Side-chain edits to a nanobody against a plant RNase H-like protein

The starting design was a 118-residue nanobody that sat with all three CDRs and part of its framework against a reverse transcriptase RNase H-like domain-containing protein from Mikania micrantha, possibly a single domain of it. All structures and outcomes described here were predicted by a model, and none came from experiment.

Target sequence: MREVQFLGHIVNEKGIHVDPAKVEAIKNWEAPKTPTEVRQFLGLAGYYRRFIEGFSKIAQTLTALTHKGTKYNWTDKQEAAFQLLKQKLCSAPILSLPEGTEDFVVYCDASAQGLGCVLMQRDKVIAYSSRQLRPHEKNYTTHDLELGAVVFALKIWRHYLYGTKCTIYTDHKSLQHIFDQKELNMRQRRWVELLND

Starting nanobody sequence: QVQLVETGGGLVQPGGSLKLSCAASGSTSSIESMGWYRQAPGKQRELVATMLTSGATKSEDSVKGRFTISRDNAKNTVYLQMNSLKPEDTAVYYCNAIDSGYDVEEYWGQGTQVTVSS

A model of the two together, with the target as the first chain:
Amino acid sequence: MREVQFLGHIVNEKGIHVDPAKVEAIKNWEAPKTPTEVRQFLGLAGYYRRFIEGFSKIAQTLTALTHKGTKYNWTDKQEAAFQLLKQKLCSAPILSLPEGTEDFVVYCDASAQGLGCVLMQRDKVIAYSSRQLRPHEKNYTTHDLELGAVVFALKIWRHYLYGTKCTIYTDHKSLQHIFDQKELNMRQRRWVELLND
Amino acid sequence: QVQLVETGGGLVQPGGSLKLSCAASGSTSSIESMGWYRQAPGKQRELVATMLTSGATKSEDSVKGRFTISRDNAKNTVYLQMNSLKPEDTAVYYCNAIDSGYDVEEYWGQGTQVTVSS
Repeated sequence: MREVQFLGHIVNEKGIHVDPAKVEAIKNWEAPKTPTEVRQFLGLAGYYRRFIEGFSKIAQTLTALTHKGTKYNWTDKQEAAFQLLKQKLCSAPILSLPEGTEDFVVYCDASAQGLGCVLMQRDKVIAYSSRQLRPHEKNYTTHDLELGAVVFALKIWRHYLYGTKCTIYTDHKSLQHIFDQKELNMRQRRWVELLND
Repeated sequence: QVQLVETGGGLVQPGGSLKLSCAASGSTSSIESMGWYRQAPGKQRELVATMLTSGATKSEDSVKGRFTISRDNAKNTVYLQMNSLKPEDTAVYYCNAIDSGYDVEEYWGQGTQVTVSS
């Protein structure tokens, strides 16, 4: 089996993989004892967020320890989040290679805990992405949060979706459409303007 | 924290060739994709070609068959090989990277001028 490393990933005929050396380092990582050690762990884990559905939600308990003025308090909640991240990184799925320009699908979801999305092609996962809500987004309606998730997905996967038709699925029916590239660029720009304060 | 540096632009006669390079440095392991864009005087910036982390590539119809995007795995560098250049290819060419690290970040290079003129 031939393997190629590019931009910090292992790529071969089976798909895109987390680097085995990084998996071993994660297995052996001891619970962080300081905010600096938390940042180090989250830095490595965050490099591989595309392999983890809902990464930002799981990481939230740990990122909170790195905030200025926060007392470092490692309880069962922090330990559970730490072990779950390790588990998911060590058992990360192999992501599918994108093929051609057809059959791309984006699923988007939003909640008070964050924005999440998955890029798929022919029922296979190409990538996950997620992020925590910004402070001002916590006051958004459910409708605006779901729009935000779509905008987030279109931004991060612009180069995947370029020159394709894509189908967007979300809980908000008015956002579920099949778009060509030109329409998608116009709608994304308009949606960003609607979300700005 | 991604820095993009374009090189390889210049003046070339119609029918000639150029190879642009975009070297990515910094925290590059979370880059989802890279792309080449161009902007001609008085026109909007347009996408020319893309390279995904998987190595998959796409190019705009107007340059298909003439421009080829490629990569050097060891150097975190993408290239744009431009053949059969026409005066309408004259533009500033920009490299773009989309990073999916902690936050989605978009990075642009400073651009490199390509002029196709007799």

Numbering runs sequentially along each chain, not by an antibody scheme. CDR1 lay against target Tyr47, Arg50 and His159. CDR2 stretched from target Phe6 and His9 to Tyr162, while CDR3 covered the helix carrying target Phe152 to His159 and extended to target Arg49. Each design was made from, and compared with, the best one so far, called the reference. All edits were in the nanobody.

1. Ser29Phe/Ala56Val/Tyr102Asp changed one residue in each CDR. Ser29 had touched target Tyr47, Ala56 had grazed target Pro98, and Tyr102 had rested on target Leu42, hydrogen bonding to its backbone. The design was predicted to bind more tightly and became the reference. Phe29 spread over target Gly8, Lys22 and Tyr47, with a backbone hydrogen bond to target His9. Val56 settled against target Pro98, and Asp102 formed a salt bridge with target Arg49. Added nonpolar contact and charge pairing could both have helped.

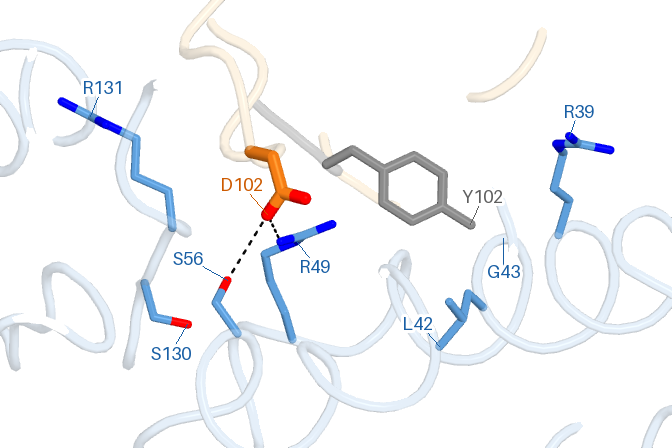
Tyr102Asp near target Leu42 and Arg49, with the old side chain in gray, the new one in orange and target residues in blue. Here and below, any dashes link polar atoms that lie close in one sampled model; the text follows the consensus of the predictions, so the two can differ.

2. In Ser27Gly/Phe29Gln/Val56His/Ser100Thr, the outgoing Ser27 had hydrogen bonded to target Tyr47, which Phe29 also touched. Val56 had met target Pro98, and Ser100 target Ile156. This design underperformed badly in silico, and the model could not place it reliably. Making two nonpolar contact residues polar may have contributed.

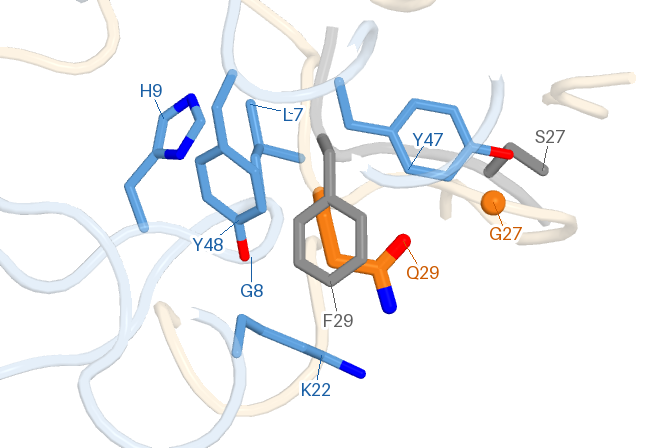
Phe29Gln and Ser27Gly, overlaid on the reference pose, near target Gly8, Lys22 and Tyr47.

3. Ser27Arg/Phe29Tyr/Thr50Gly altered the same two neighbors of target Tyr47, along with Thr50, which had lain against target His159 from CDR2. Predicted binding was weaker. Arg27 only brushed target Gly43, Tyr29 met target Gly43 and Tyr47, and Gly50 made just a glancing contact with target Tyr162. The lost hydrogen bond at position 27 and lost support for target His159 were plausible costs.

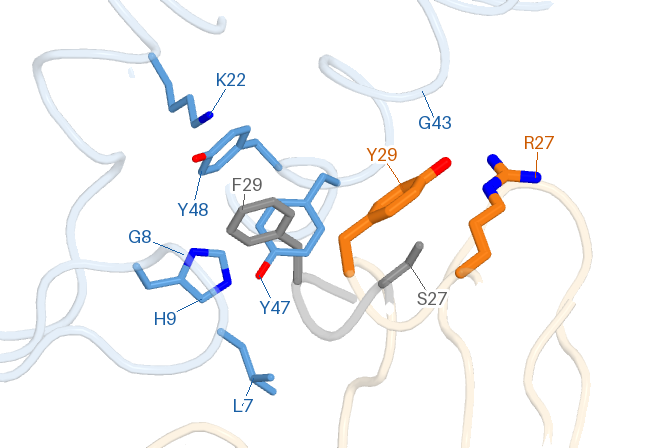
Phe29Tyr and Ser27Arg near target Gly43 and Tyr47.

4. Leu52Met/Lys58Ser/Asp102Thr/Asp103Tyr spanned CDR2 and CDR3. Leu52 had touched target His159 and Tyr160, Lys58 had bonded to the backbone of target Tyr162, and the aspartates had paired with target Arg49 and Arg134, respectively. By the model, the design was far less likely to bind, and no dependable pose emerged. Removing both charges from an arginine-rich surface may have been costly, although the CDR2 edits could also have been responsible.

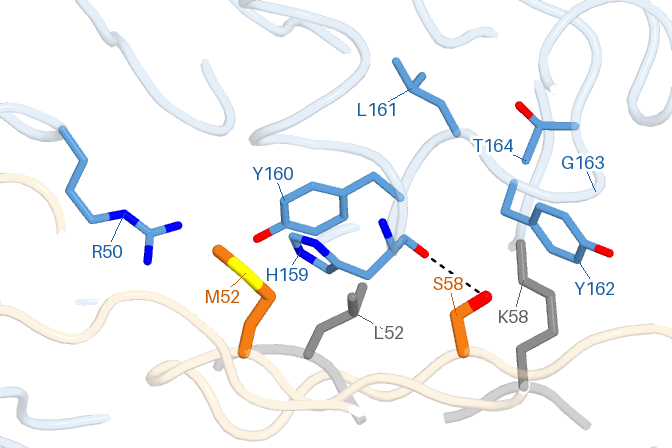
Leu52Met and Lys58Ser near target His159, Tyr160 and Tyr162.

5. Phe29Leu/Ser33Gly/Lys58Arg/Gly101Phe revisited positions 29 and 58, beside target Tyr47 and Tyr162. Ser33 had hydrogen bonded to target His159, and Gly101 had skimmed target Arg49. Predicted binding was essentially unchanged, and the reference stayed. Leu29 kept most of the phenylalanine's contacts, while Gly33 lost the hydrogen bond. Arg58 bonded to the backbone of target Gly100 and Tyr160, Phe101 covered target Gly43, Gly46 and Tyr47, and Asp103 gained a salt bridge with target Arg131. Gains and losses may have cancelled.

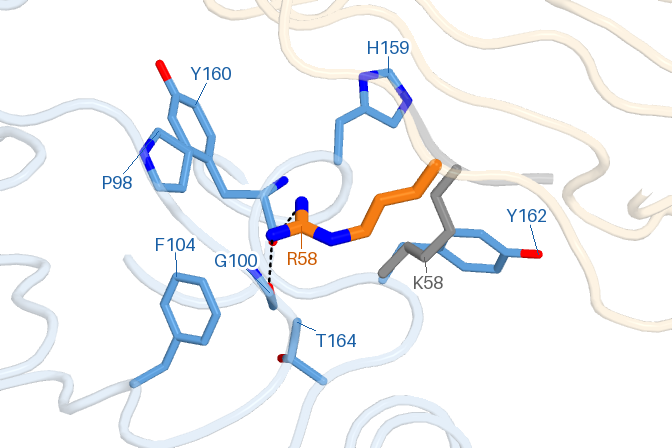
Lys58Arg near target Gly100, Tyr160 and Tyr162.

6. Glu32Tyr/Ser33Pro/Thr53Ser/Ser54Asp replaced two adjacent pairs. Glu32 had formed a salt bridge with target Arg50 and a hydrogen bond with target Tyr160, next to the bond from Ser33 to target His159. Thr53 and Ser54 had touched target His9 and Ile16, respectively. Much weaker binding was predicted, without a credible pose. Tyrosine could not supply the charge, and proline lacked a hydroxyl and might have distorted CDR1.

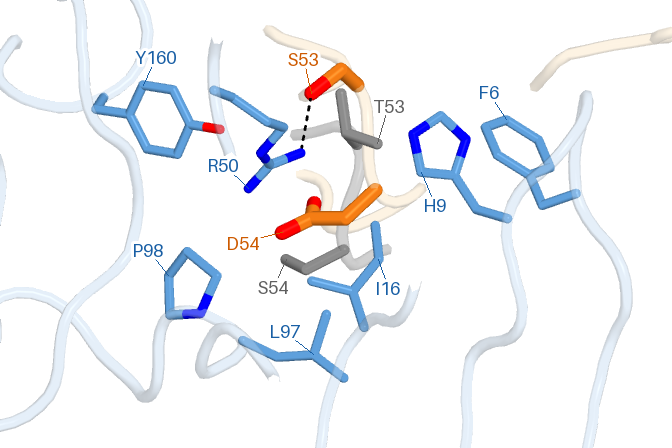
Ser54Asp and Thr53Ser near target His9, Ile16 and Arg50.

7. Phe29Val/Thr53Leu/Ile98Thr/Gly101Tyr changed residues beside target Tyr47, His9 and Arg49, together with Ile98, which had nestled among target Ile156, Arg158 and His159. The design fell far below the reference in silico, and its placement was uncertain. A smaller, polar threonine probably suited that central site poorly, though its effect was not isolated.

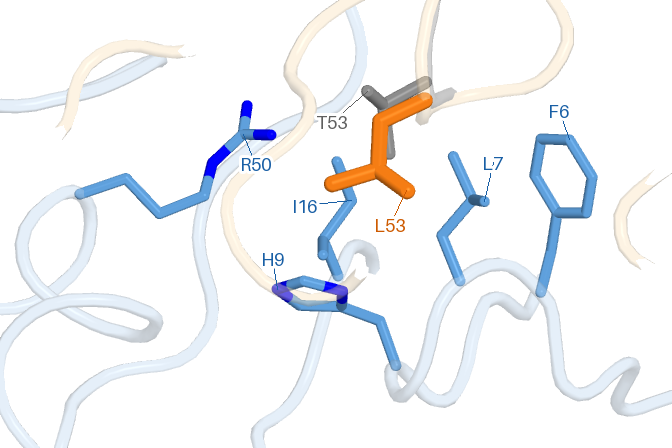
Thr53Leu near target His9, Ile16 and Arg50.

8. Before Met34His/Leu52Trp/Lys58Leu/Ile98His, Met34 had touched target Leu7, Leu52 and Ile98 had flanked target His159, and Lys58 had bonded to the backbone of target Tyr162. The model rated the design much less likely to bind and found no convincing arrangement. New rings may have crowded target His159, and a leucine side chain could not replace the lysine's hydrogen bond.

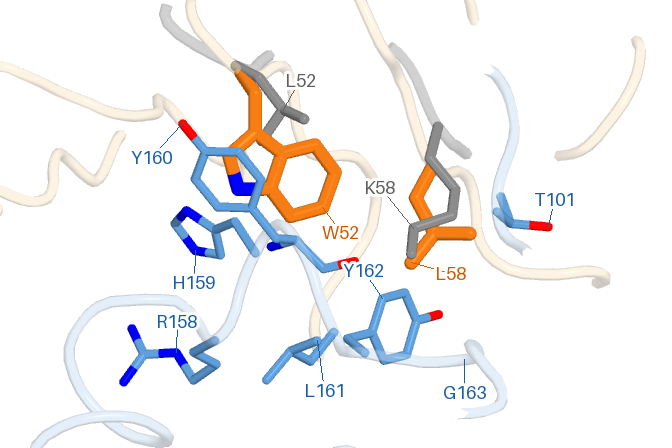
Leu52Trp and Lys58Leu, overlaid on the reference pose, near target His159, Tyr160 and Tyr162.

9. Phe29Tyr/Gly35Ala/Asp103Trp enlarged three residues. Phe29 had covered target Gly8, Lys22 and Tyr47, Gly35 had scarcely reached target His159, and Asp103 had paired with target Arg134. The design outperformed the reference in silico and replaced it. Tyr29 kept the contacts with target Gly8 and Tyr47, the methyl of Ala35 met target His159, and Trp103 lay against target Arg131 and Arg134. Filling space by the histidine may have helped, as may the broad indole ring, which can associate favorably with arginine side chains.

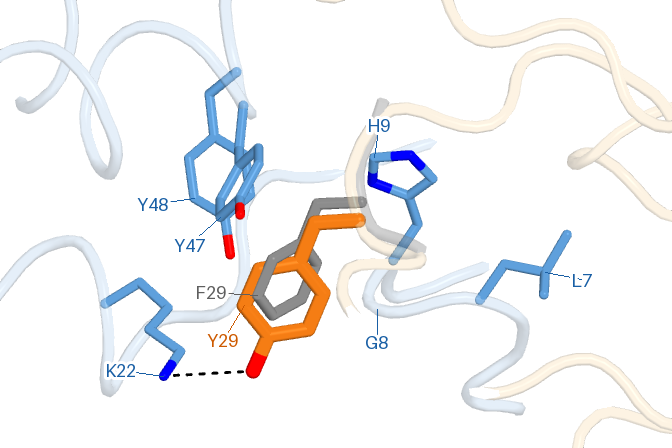
Phe29Tyr near target Gly8, His9 and Tyr47.

10. Tyr29Phe/Gly55Asn/Trp103Glu edited the rings beside target Tyr47 and target Arg131 and Arg134, plus Gly55, which had no consistent target contact. The design was predicted to bind more weakly. Phe29 stayed with target Tyr47, Asn55 grazed target Val4, and Glu103 found no lasting partner despite the nearby arginines. Losing the tryptophan's contact without gaining a salt bridge was a likely cause.

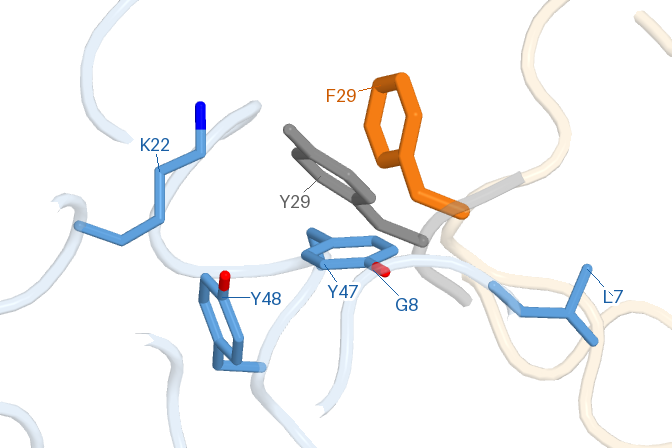
Tyr29Phe near target Gly8 and Tyr47.

11. In Thr28Ile/Ser33Lys/Ile98Val/Asp102Glu, Thr28 had lightly touched target Leu7, Ser33 and Ile98 had engaged target His159, and Asp102 had paired with target Arg49. The design was far less likely to bind, by the model, which gave no trustworthy pose. The two CDR3 edits were chemically conservative but changed side-chain reach, and a long, charged lysine may not have fitted beside the histidine.

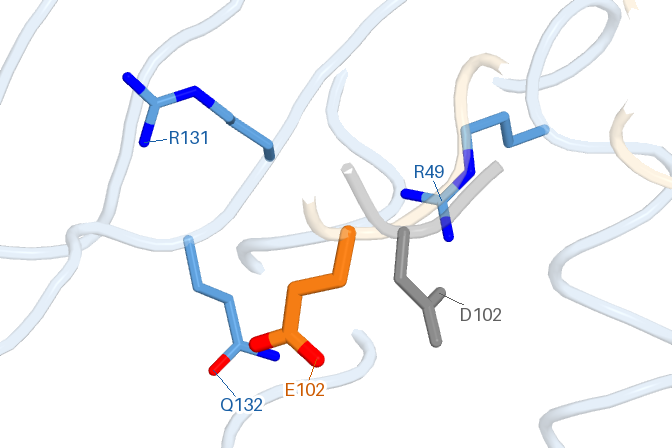
Asp102Glu near target Arg49, Arg131 and Gln132.

12. Thr53Arg/Ile98Leu/Trp103Glu replaced the threonine at target His9, the isoleucine on the target helix and the tryptophan at target Arg131 and Arg134. It underperformed in silico. Leu98 kept the isoleucine's partners, but Glu103 hardly reached target Arg134. Arg53 hydrogen bonded to target His9 and the backbone of target Leu7, yet brought its positive charge close to target Arg50. Repulsion and the missing tryptophan may have outweighed the new bonds.

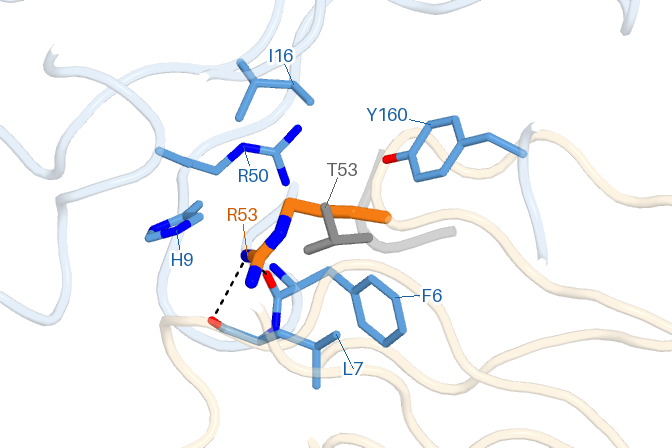
Thr53Arg near target Leu7, His9 and Arg50.

13. Tyr29Trp/Ser30Trp/Glu106Asp enlarged two CDR1 residues that had touched target Tyr47 and shortened the CDR3 partner of target Arg158. The model predicted weaker binding. Trp29 retained only target Tyr47, Trp30 met target Gly46, and Asp106 preserved the salt bridge. Ile31 and Met34 both lost contact with target Leu7, suggesting that the bulky pair disturbed the seating of CDR1.

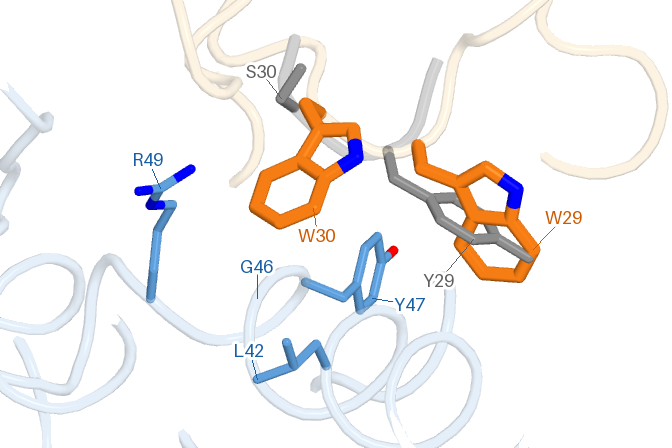
Tyr29Trp and Ser30Trp near target Gly46 and Tyr47, with the earlier nanobody overlaid on the new pose.

14. Thr50Gln/Trp103Arg/Val104Ala changed the residues against target His159, target Arg131 and Arg134, and target Phe152, Lys155 and Ile156, respectively. Predicted binding weakened sharply, and the pose was unresolved. Arg103 would have faced like charges, alanine would have covered less of the helix, and glutamine may have been too long for its site.

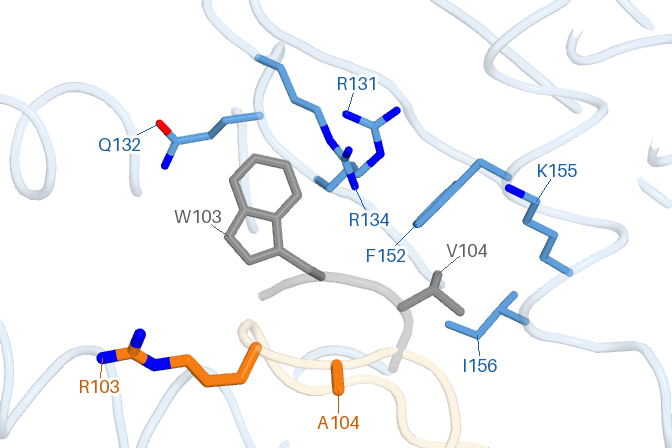
Val104Ala and Trp103Arg, overlaid on the reference pose, near target Arg131, Arg134, Phe152 and Ile156.

15. Tyr29Phe/Thr50Ser/Ile98Gly trimmed the ring beside target Tyr47 and two residues bordering target His159. The design greatly underperformed in silico and could not be positioned with confidence. Removing the whole Ile98 side chain probably left a gap at the center of the interface, which the smaller Ser50 may have widened.

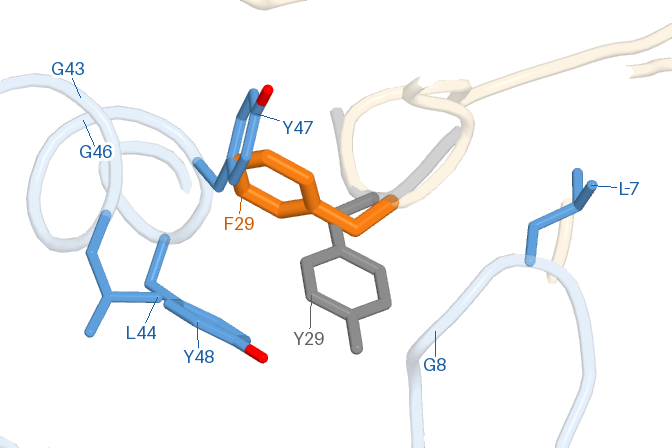
Tyr29Phe, overlaid on the reference pose, near target Gly8 and Tyr47.

16. Tyr29Phe/Thr53Ile/Ser54Gly/Lys58Tyr combined the same CDR1 edit, beside target Tyr47, with three in CDR2. Thr53 had touched target His9, Ser54 target Ile16, and Lys58 the backbone of target Tyr162. Tighter binding was predicted, and this design became the reference. Phe29 remained on target Tyr47, Ile53 met target His9 and Arg50, and Gly54 skimmed target Val11, Ile16 and Leu97. Tyr58 lay along target Gly100 and Thr101, hydrogen bonding to the backbone of the former. Since Tyr29Phe had also appeared in weaker designs, the CDR2 edits were the likelier source of the gain.

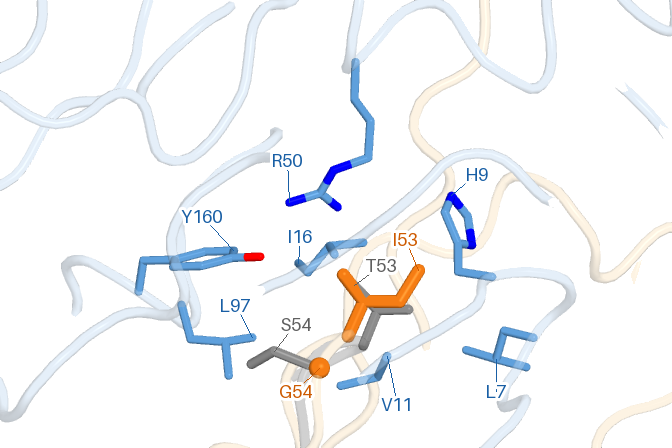
Thr53Ile and Ser54Gly near target His9, Val11, Ile16, Arg50 and Leu97.

17. In Met34Leu/Thr50Ser/Gly54Asp, Met34 had grazed target His159, Thr50 had rested against it, and Gly54 had bordered target Val11, Ile16 and Leu97. The design was predicted to bind far more weakly. The pose shifted, with Leu34 out of regular contact and Ser50 scarcely reaching the histidine. Asp54 touched target Ile16 and paired with target Arg50, while Glu32 lost its own salt bridge to that arginine and Phe29 left target Tyr47. The new acid may have competed with Glu32 and displaced the nanobody.

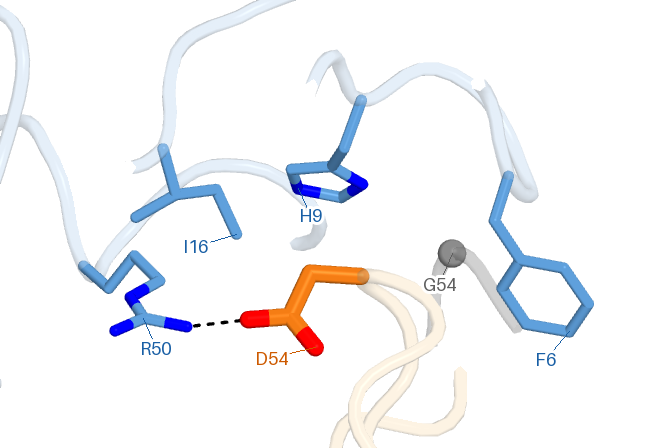
Gly54Asp near target Ile16 and Arg50, with the earlier nanobody overlaid on the new pose.

18. Ser33Thr/Leu52Arg/Asp102Asn altered two neighbors of target His159 and the partner of target Arg49. By the model, binding became much less likely. Thr33 kept the hydrogen bond, and Arg52 bonded to the backbone of target His159 while touching target Tyr160. Neutral Asn102 made only faint contacts, and Val56, Tyr58 and Trp103 each lost a partner. The missing salt bridge and the added positive charge on an aromatic patch were both plausible causes.

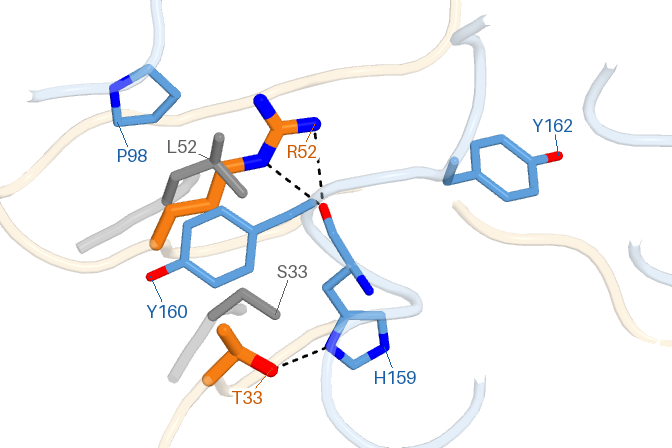
Leu52Arg and Ser33Thr near target His159 and Tyr160.

Design 16 was the best overall and far outperformed the start in silico, although its predicted interface carried only moderate confidence. It retained Ser29Phe/Gly35Ala/Thr53Ile/Ser54Gly/Ala56Val/Lys58Tyr/Tyr102Asp/Asp103Trp. No edit was tested alone, so individual contributions remained inferences.

Final nanobody sequence: QVQLVETGGGLVQPGGSLKLSCAASGSTFSIESMAWYRQAPGKQRELVATMLIGGVTYSEDSVKGRFTISRDNAKNTVYLQMNSLKPEDTAVYYCNAIDSGDWVEEYWGQGTQVTVSS

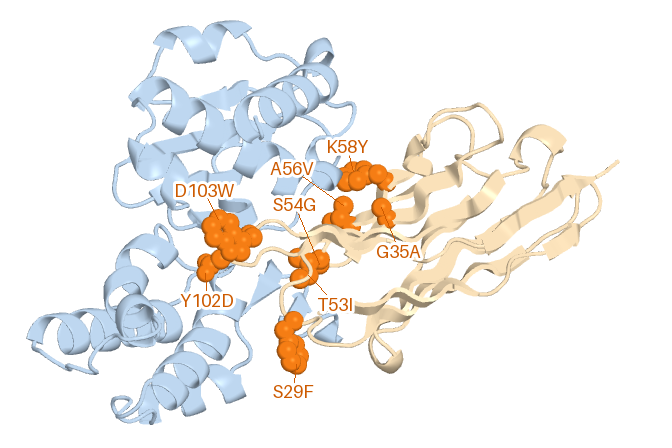
The whole final complex, with the target in pale blue, the nanobody in pale orange and side chains differing from the start as orange spheres.

The predictions favored a close fit around target Ile156 to Tyr160, centered on His159. The nanobody supplied this through small Ser33 and Ala35, branched Thr50, aliphatic Leu52, Ile98 and Val104, and hydrogen bonds from Tyr37 and Asn96. Acidic Glu32, Asp102 and Glu106 matched target Arg50, Arg49 and Arg158, respectively, whereas target Arg131 and Arg134 were best served by tryptophan at nanobody position 103. At the edges, the model favored phenylalanine or tyrosine at 29 against target Tyr47, valine at 56 against target Pro98, and the combination of Ile53, Gly54 and Tyr58.

The predictions disfavored designs that replaced nanobody Thr50, Leu52, Ile98 or Asp102, even conservatively, or that put anything larger than serine at 33. They also argued against paired tryptophans in CDR1, positive charges facing the target's arginines, and an acid at 54 that could compete with Glu32 for target Arg50.